# Substitutions in a nanobody against gamma-hexachlorocyclohexane dehydrochlorinase

A phenylalanine on a beta strand was the lone aromatic residue of this site on gamma-hexachlorocyclohexane dehydrochlorinase, a bacterial enzyme. The rest of the site mixed hydrophobic and polar residues from strands, helices and loops.

Target sequence: MSDLDRLASRAAIQDLYSDKLIAVDKRQEGRLASIWWDDAEWTIEGIGTYKGPEGALDLANNVLWPMFHECIHYGTNLRLEFVSADKVNGIGDVLLLGNLVEGNQSILIAAVFTDEYERRDGVWKFSKRNACTNYFTPLAGIHFAPPGIHFAPSGA

Starting nanobody (VHH) sequence: EVQLVESGGGLVQPGRSLTLSCAASGFTDNVLLQGWYRQAPGKQRELVAAIVGEVERYIDSVRGRFTISRDNAKNSIYLQMNSLRPEDTALYYCARLEPDLGRGRFYFYWGQGTQVTVSS

Co-folded model of the target and the binder:
């Protein structure tokens, strides 16, 4: 694979990493569904494993979005390893600030994502994501302003 | 030691009703979600109905036919299934999602399941 193809592929994968976080935070079903291959698996340890775009929407609509009033993910430290021209492994960190519906409880989560990405017909998508929580703690003394406007970029 | 124990499954004819029950023990009061999932042969496990906070949620194929309820005094949830159809045939699981602060994560807890078979 050429150096240009490697650079373009890294950029596309970094966009996927951010798109998953944004789609969950901003409740963008279209974006969330578009980033997974049909046979992809999204696992959140403790919660379960969900398959493909339909599984991702199931996890979001029926577990994640109902649990939170709001959440914001900050993804960072994404490292990528090309296994082949069309397969990449990734590992990255995430910090999540969330406000649970139950008890109106604010929380902090720190987690690690272990990812696999595949290019099929020139398009990169997730083939696997495993989210493993390292830290989970309630936050005290936090006063949330009324919910702000959470705009989706066009095409959501 | 936490436990979810389902009961009430069986073989019924189309158009009939069943009530599933799930008794919970060993859990804290910090429940985030309580619900019913099902798995038909060769298919993935899918949500049927859930209670999150005070809101009941249903998948479209059961809306108007199934009703989830809870009895906090008995630490139990129920699924009233009316107008049963052959496509409702599945293994039905009771599910409960709680934070586990000691392990620093959310956990889904599952019962062993109760079989519902709808056939003529």

All structures and binding outcomes here were computed predictions, not measurements. Residues are numbered sequentially along each chain, without an antibody numbering scheme. Each variant was made from the best design so far, called the baseline, and compared with it. The starting nanobody had no reliable pose on the target.

## 1. V52A

The predicted effect of V52A was favorable for binding. With the smaller alanine at this CDR2 position, the nanobody took up a defined pose in which Ala52 packed on target Val101. The branched valine may have been too bulky to let the loop settle there. This variant became the baseline.

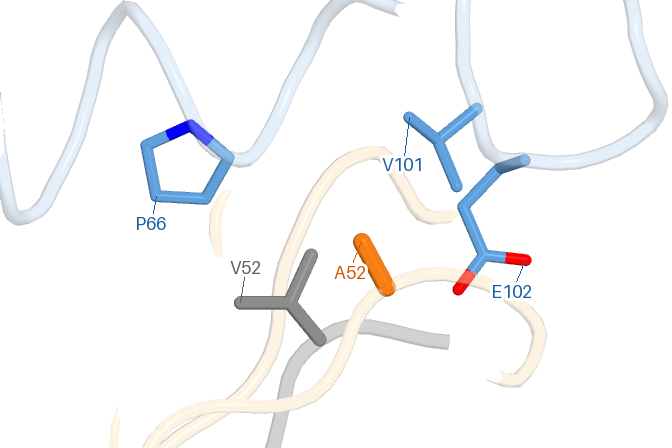
V52A is shown with the old side chain in gray, the new one in orange, and target Pro66, Val101 and Glu102 in blue. Only one of the repeated predictions is pictured each time, with dashes for its possible hydrogen bonds; some don't hold up in repeat predictions, and the text doesn't count them.

## 2. A52G/R57K

Swapped into the baseline, A52G/R57K impaired predicted binding. In CDR2, Gly52 lacked the methyl group that had packed on target Val101 and only grazed that loop. Arg57 had hydrogen-bonded to target Asn62 and the backbone of Asn61, whereas Lys57 rested on target Pro66, near the like charge of target Arg27. Binder Tyr37 gained a hydrogen bond to the Asn62 backbone, while binder Leu33 left target Val63. Either substitution could have caused the decline, and neither was kept.

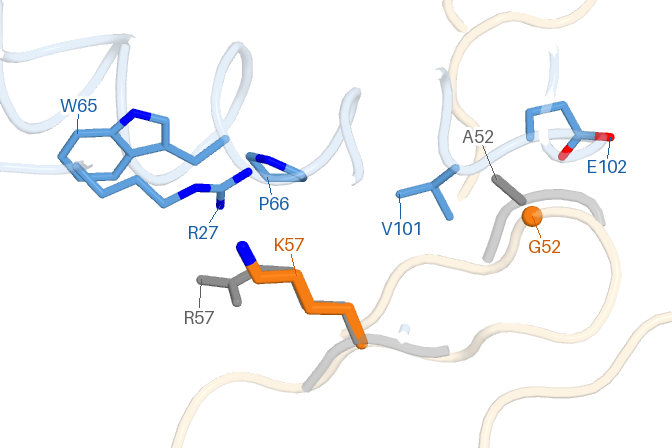
A52G/R57K is shown near target Arg27, Pro66 and Val101, with the old binder laid onto the new pose.

## 3. L33W

The binder bearing L33W was predicted to bind less well than the baseline. Leu33 in CDR1 had packed on target Val63, and with tryptophan the nanobody could no longer be placed reliably. The indole was probably too large for the space beside this helix. Leucine stayed.

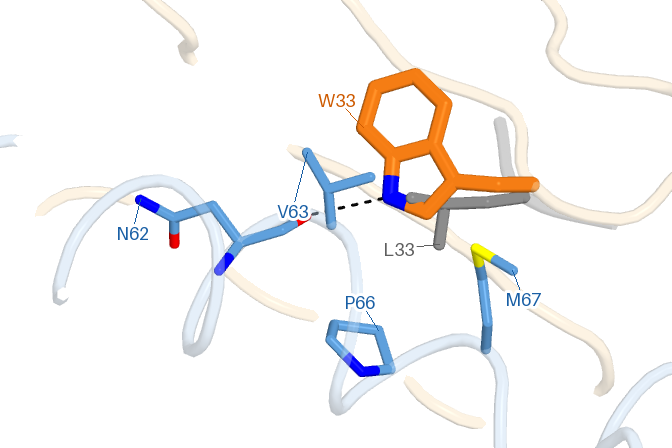
L33W is shown with target Asn62, Val63, Pro66 and Met67.

## 4. G53R

Following G53R, predicted affinity fell far below that of the baseline. The backbone of Gly53 in CDR2 had hydrogen-bonded to target Glu102. Although arginine can pair with glutamate, the variant had no dependable pose. The loop may have needed glycine's small size or backbone freedom to make that bond, and Gly53 was retained.

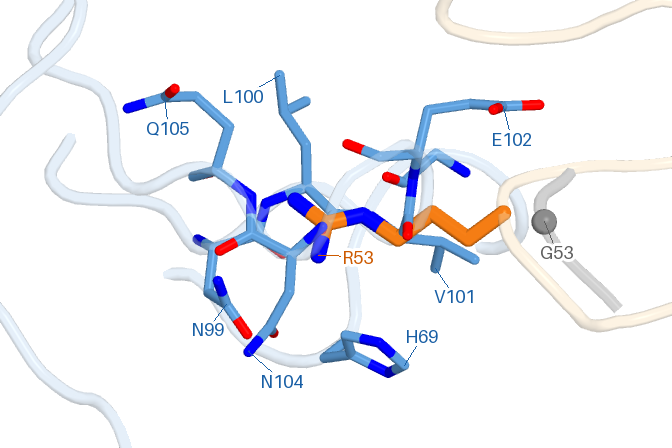
G53R is laid onto the earlier design's pose, near target Leu100, Val101 and Glu102.

## 5. Y107N

Modelled binding under Y107N was greatly improved. Tyr107 in CDR3 had packed on target Gly46, which Asn107 hardly reached. The gains appeared elsewhere: binder Leu32 packed on target Phe136, the backbone of binder Gly104 hydrogen-bonded to target Thr133, and binder Phe106 moved from target Ile109 to Ile44. Removing the ring probably let CDR3 sit better against the strands. Y107N joined V52A in the baseline.

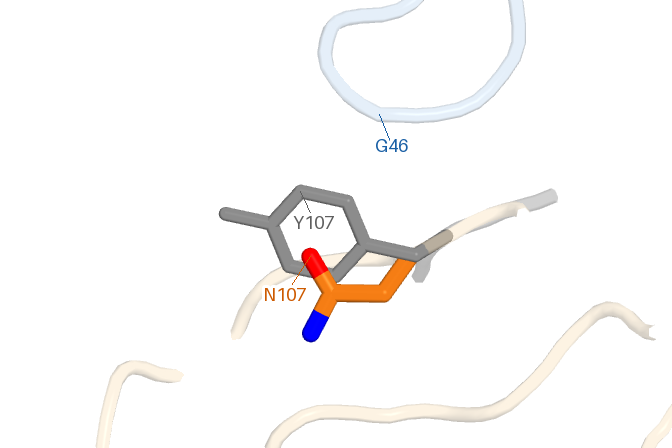
Y107N is shown beside target Gly46.

## 6. L97K

The computed effect of L97K was strongly unfavorable for binding. Leu97 in CDR3 had packed on target Ile47 and Met67, and the lysine variant had no convincing pose. Those nonpolar side chains likely offered nothing to repay the cost of stripping water from a charged amine. The substitution was dropped.

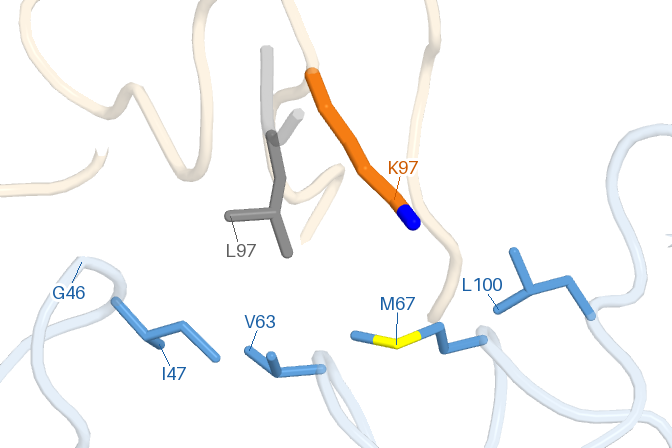
L97K is shown with target Ile47, Val63, Met67 and Leu100.

## 7. P99F/L101F

Introduced into the baseline, P99F/L101F boosted predicted binding. Both CDR3 positions already touched target Phe136. The new rings kept that contact and extended it, Phe99 to target Thr133 and Phe101 to target Pro138. Meanwhile binder Leu32 left Phe136, binder Gly104 lost its bond to Thr133, and binder Phe106 left target Met67. Broader aromatic packing apparently outweighed these losses, though neither substitution was tested alone. Both were carried forward.

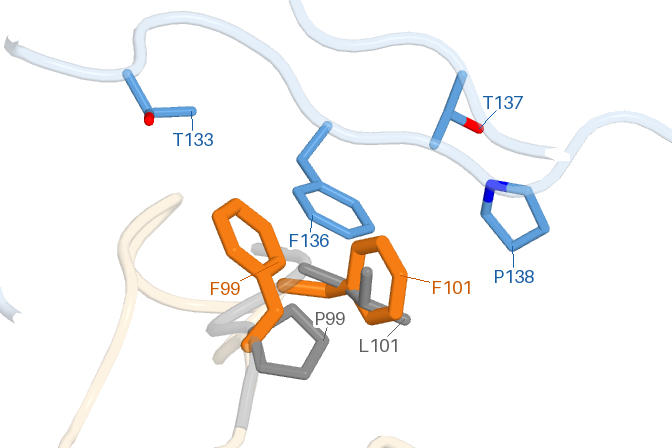
P99F/L101F is shown with target Thr133, Phe136, Thr137 and Pro138.

## 8. V55W/F106N

The binder bearing V55W/F106N was expected to hold the target far less well than the baseline. Val55 in CDR2 had packed on target Val101, and Phe106 in CDR3 had spanned target Ile44, Gly46, Ile47 and Phe136. No trustworthy pose remained. Crowding by tryptophan, loss of the well-packed phenyl ring, or both could have been responsible. The pair was discarded.

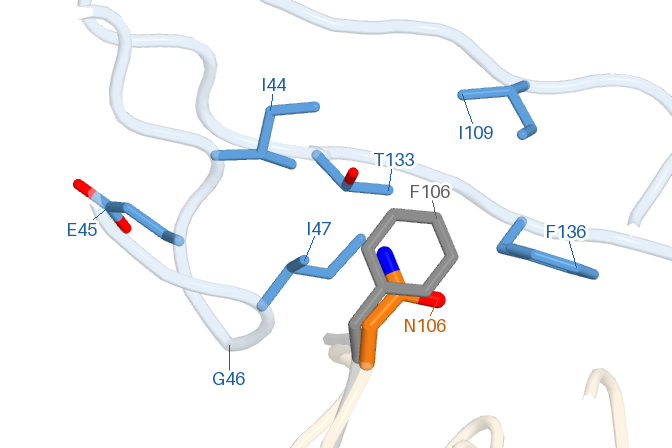
F106N is shown with target Ile44, Gly46, Ile47 and Phe136.

## 9. A52V

Relative to the baseline, predicted affinity decreased sharply after A52V. Restoring the original valine in place of Ala52, which had packed on target Val101, again left the nanobody without a defined pose. The CDR3 substitutions did not compensate, supporting the inference that position 52 had little room. Alanine stayed.

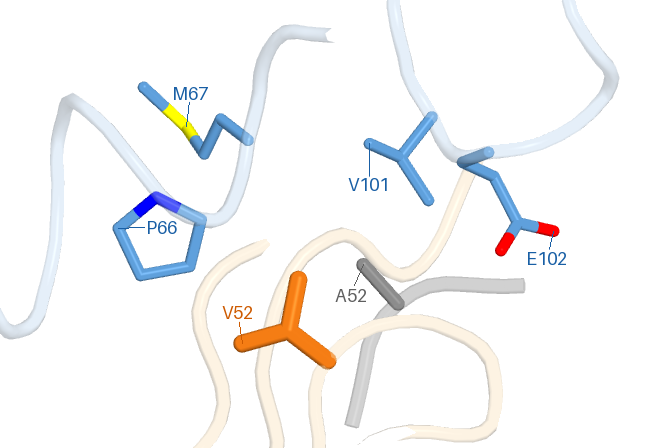
A52V is shown with target Pro66, Met67, Val101 and Glu102.

## 10. G53V/G104D

Modelled binding under G53V/G104D was severely impaired. Binder Gly53 had made its backbone hydrogen bond to target Glu102, while Gly104 in CDR3 had only brushed target Thr133. The variant could not be placed with confidence. This agreed with the need for glycine suggested by G53R, but Asp104 may also have disturbed its loop. Both glycines were kept.

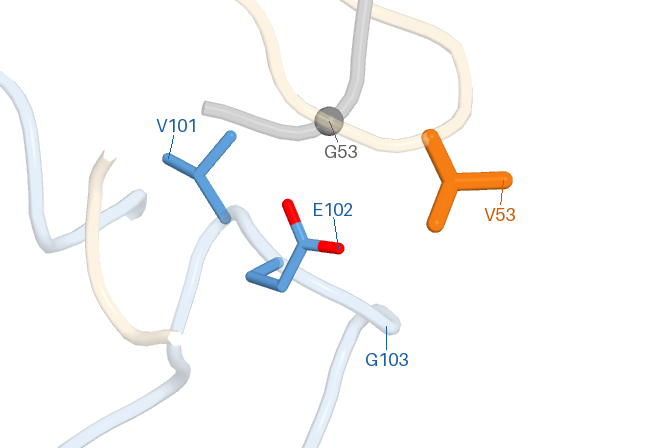
G53V is shown with target Val101, Glu102 and Gly103.

## 11. L97R

For L97R, the predicted effect on binding was highly unfavorable. Arginine replaced the leucine that had rested on target Ile47 and Met67, and no reliable pose emerged. As with lysine, a long, charged side chain seemed poorly suited to this hydrophobic patch. The baseline was unchanged.

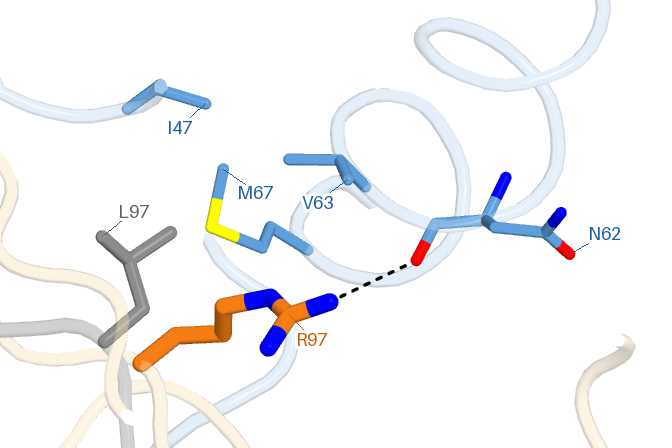
L97R is shown with target Ile47, Asn62, Val63 and Met67.

## 12. V31L

Swapped into the baseline, V31L left predicted binding about the same. Both valine and leucine at this CDR1 position packed on target Glu102, and neighboring binder Leu32 regained contact with target Phe136. The position seemed to tolerate a slightly longer aliphatic side chain without benefiting from it. Val31 was retained.

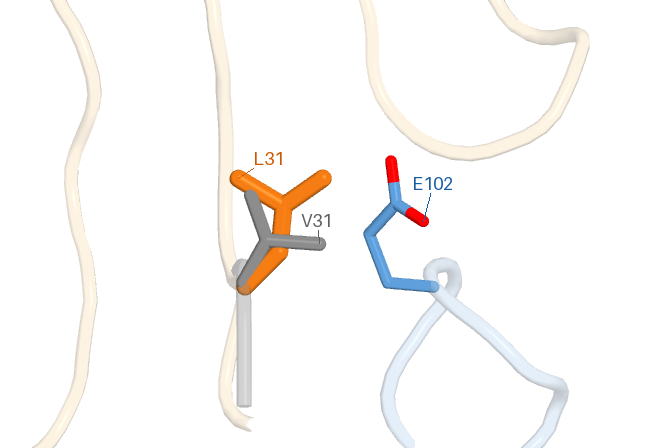
V31L is shown beside target Glu102.

## 13. L97D

The binder bearing L97D was predicted to bind far worse than the baseline. With aspartate in place of the leucine that had met target Ile47 and Met67, the pose again became uncertain. Charges of both signs had now fared badly, pointing to a need for nonpolar packing at this position. Leu97 stayed.

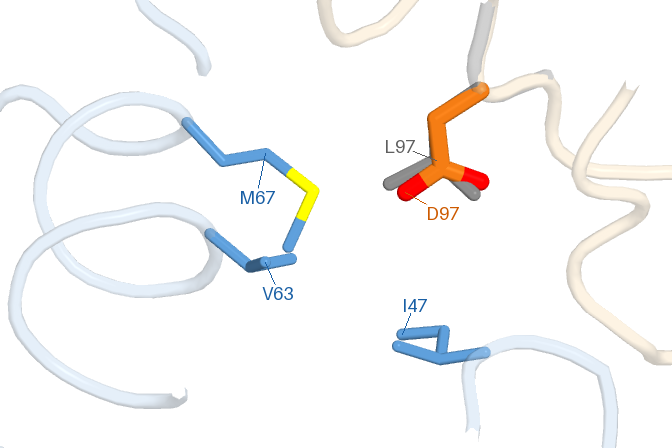
L97D is laid onto the earlier design's pose, near target Ile47, Val63 and Met67.

## 14. R57Q

Computed affinity following R57Q decreased relative to the baseline. Gln57 kept the hydrogen bond to the backbone of target Asn61, but lost the bond to target Asn62 and packed on Pro66 instead of Asn61. Arginine's reach and multiple donor groups probably let it engage both asparagines, which neither glutamine nor the earlier lysine did. Arg57 was kept.

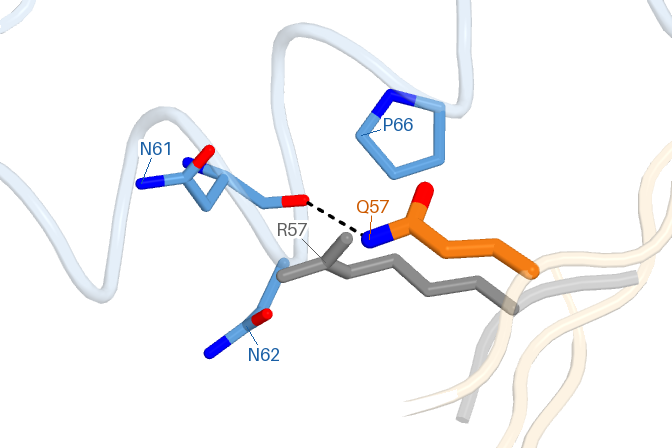
R57Q is shown with target Asn61, Asn62 and Pro66.

## 15. L33Y

Predicted binding under L33Y was greatly impaired. Leu33 had packed on target Val63 and Pro66. Tyr33 instead hydrogen-bonded to the backbone of target Asn62, and binder Arg57 lost its own bond to that residue. Together with L33W, this suggested that a large aromatic ring fitted poorly against the helix, even when it found a polar partner. The variant was set aside.

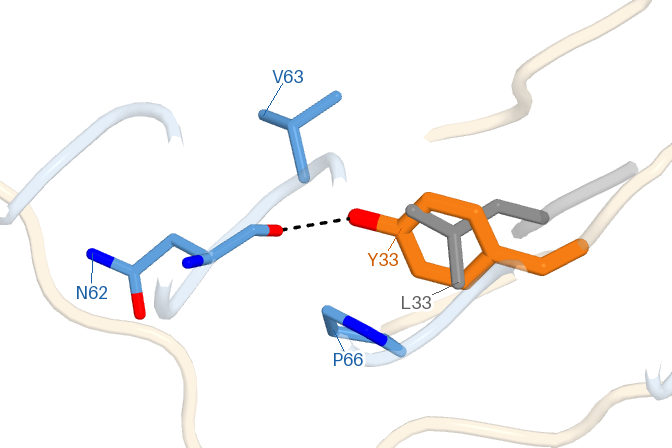
L33Y is shown with target Asn62, Val63 and Pro66.

## 16. F99I/N107D

The predicted effect of F99I/N107D was roughly neutral for binding. Ile99 kept the contact with target Phe136 but not Thr133, and Asp107, like asparagine, only skimmed target Gly46. Binder Phe101 reached target Thr137, while Thr133 gained packing from binder Phe106 and a hydrogen bond from the Gly104 backbone. These adjustments may have offset the smaller side chain at position 99. The baseline kept Phe99 and Asn107.

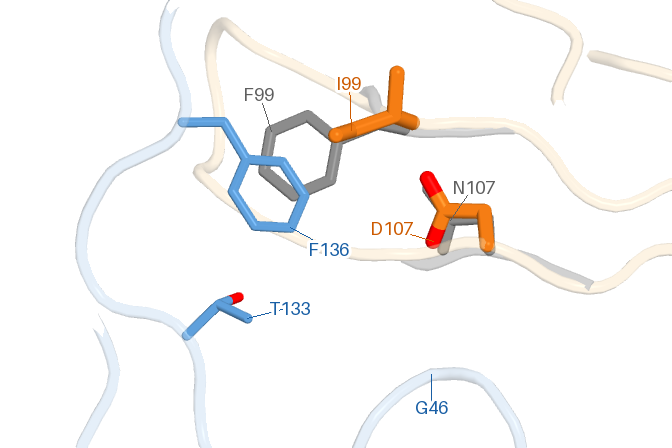
F99I/N107D is shown with target Gly46, Thr133 and Phe136.

## 17. L32F

Placed in the baseline, L32F strongly impaired modelled binding. Phe32 in CDR1 kept leucine's contacts with target Met67 and Leu100 and added Phe136. However, binder Phe106 shifted from target Ile44 and Gly46 to Ile109, and binder Arg57 lost its hydrogen bond to target Asn62. The larger ring seemed to gain local contact at the expense of the wider fit. Leu32 was retained.

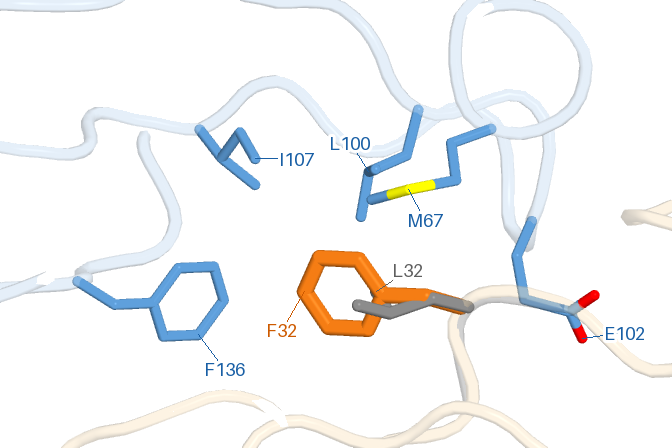
L32F is shown with target Met67, Leu100 and Phe136.

## The final design

The best design was variant 7, carrying V52A/P99F/L101F/Y107N. It was predicted to bind far better than the starting nanobody, although its interface was modelled with only moderate confidence.

Final sequence: EVQLVESGGGLVQPGRSLTLSCAASGFTDNVLLQGWYRQAPGKQRELVAAIAGEVERYIDSVRGRFTISRDNAKNSIYLQMNSLRPEDTALYYCARLEFDFGRGRFNFYWGQGTQVTVSS

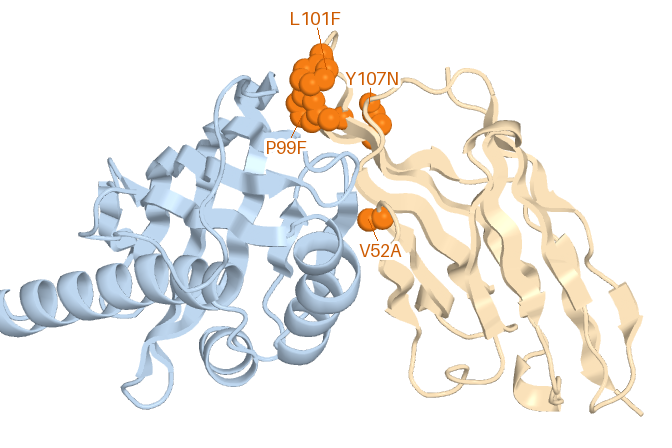
The whole final complex is shown with the target in pale blue, the binder in pale orange, and side chains that differ from the start as orange spheres.

## What the target wanted from a binder

The predictions favored a hydrophobic CDR3 face. Binder Leu97 covered target Ile47 and Met67, and binder Phe99, Phe101 and Phe106 gathered around target Phe136, although isoleucine at 99 was tolerated alongside N107D. Binder Phe108 added packing on Ile47 and a backbone hydrogen bond to target Gly46. Position 107 did better with a small polar residue than with tyrosine.

In CDR2, the models favored compact Ala52 and Gly53 against the target's Val101 and Glu102 loop, with binder Val55 alongside and Arg57 bonding to target Asn61 and Asn62. In CDR1, they favored leucine at 32 and 33. From the framework, Arg70 formed a salt bridge with Glu102 and Leu47 packed on Asn62, though neither was varied.

The predictions argued against charge at binder position 97, added bulk at 52 or 53, aromatic rings at 32 or 33, and shorter replacements for Arg57. An extra contact was not worth having when it disturbed the packing and hydrogen bonds around it.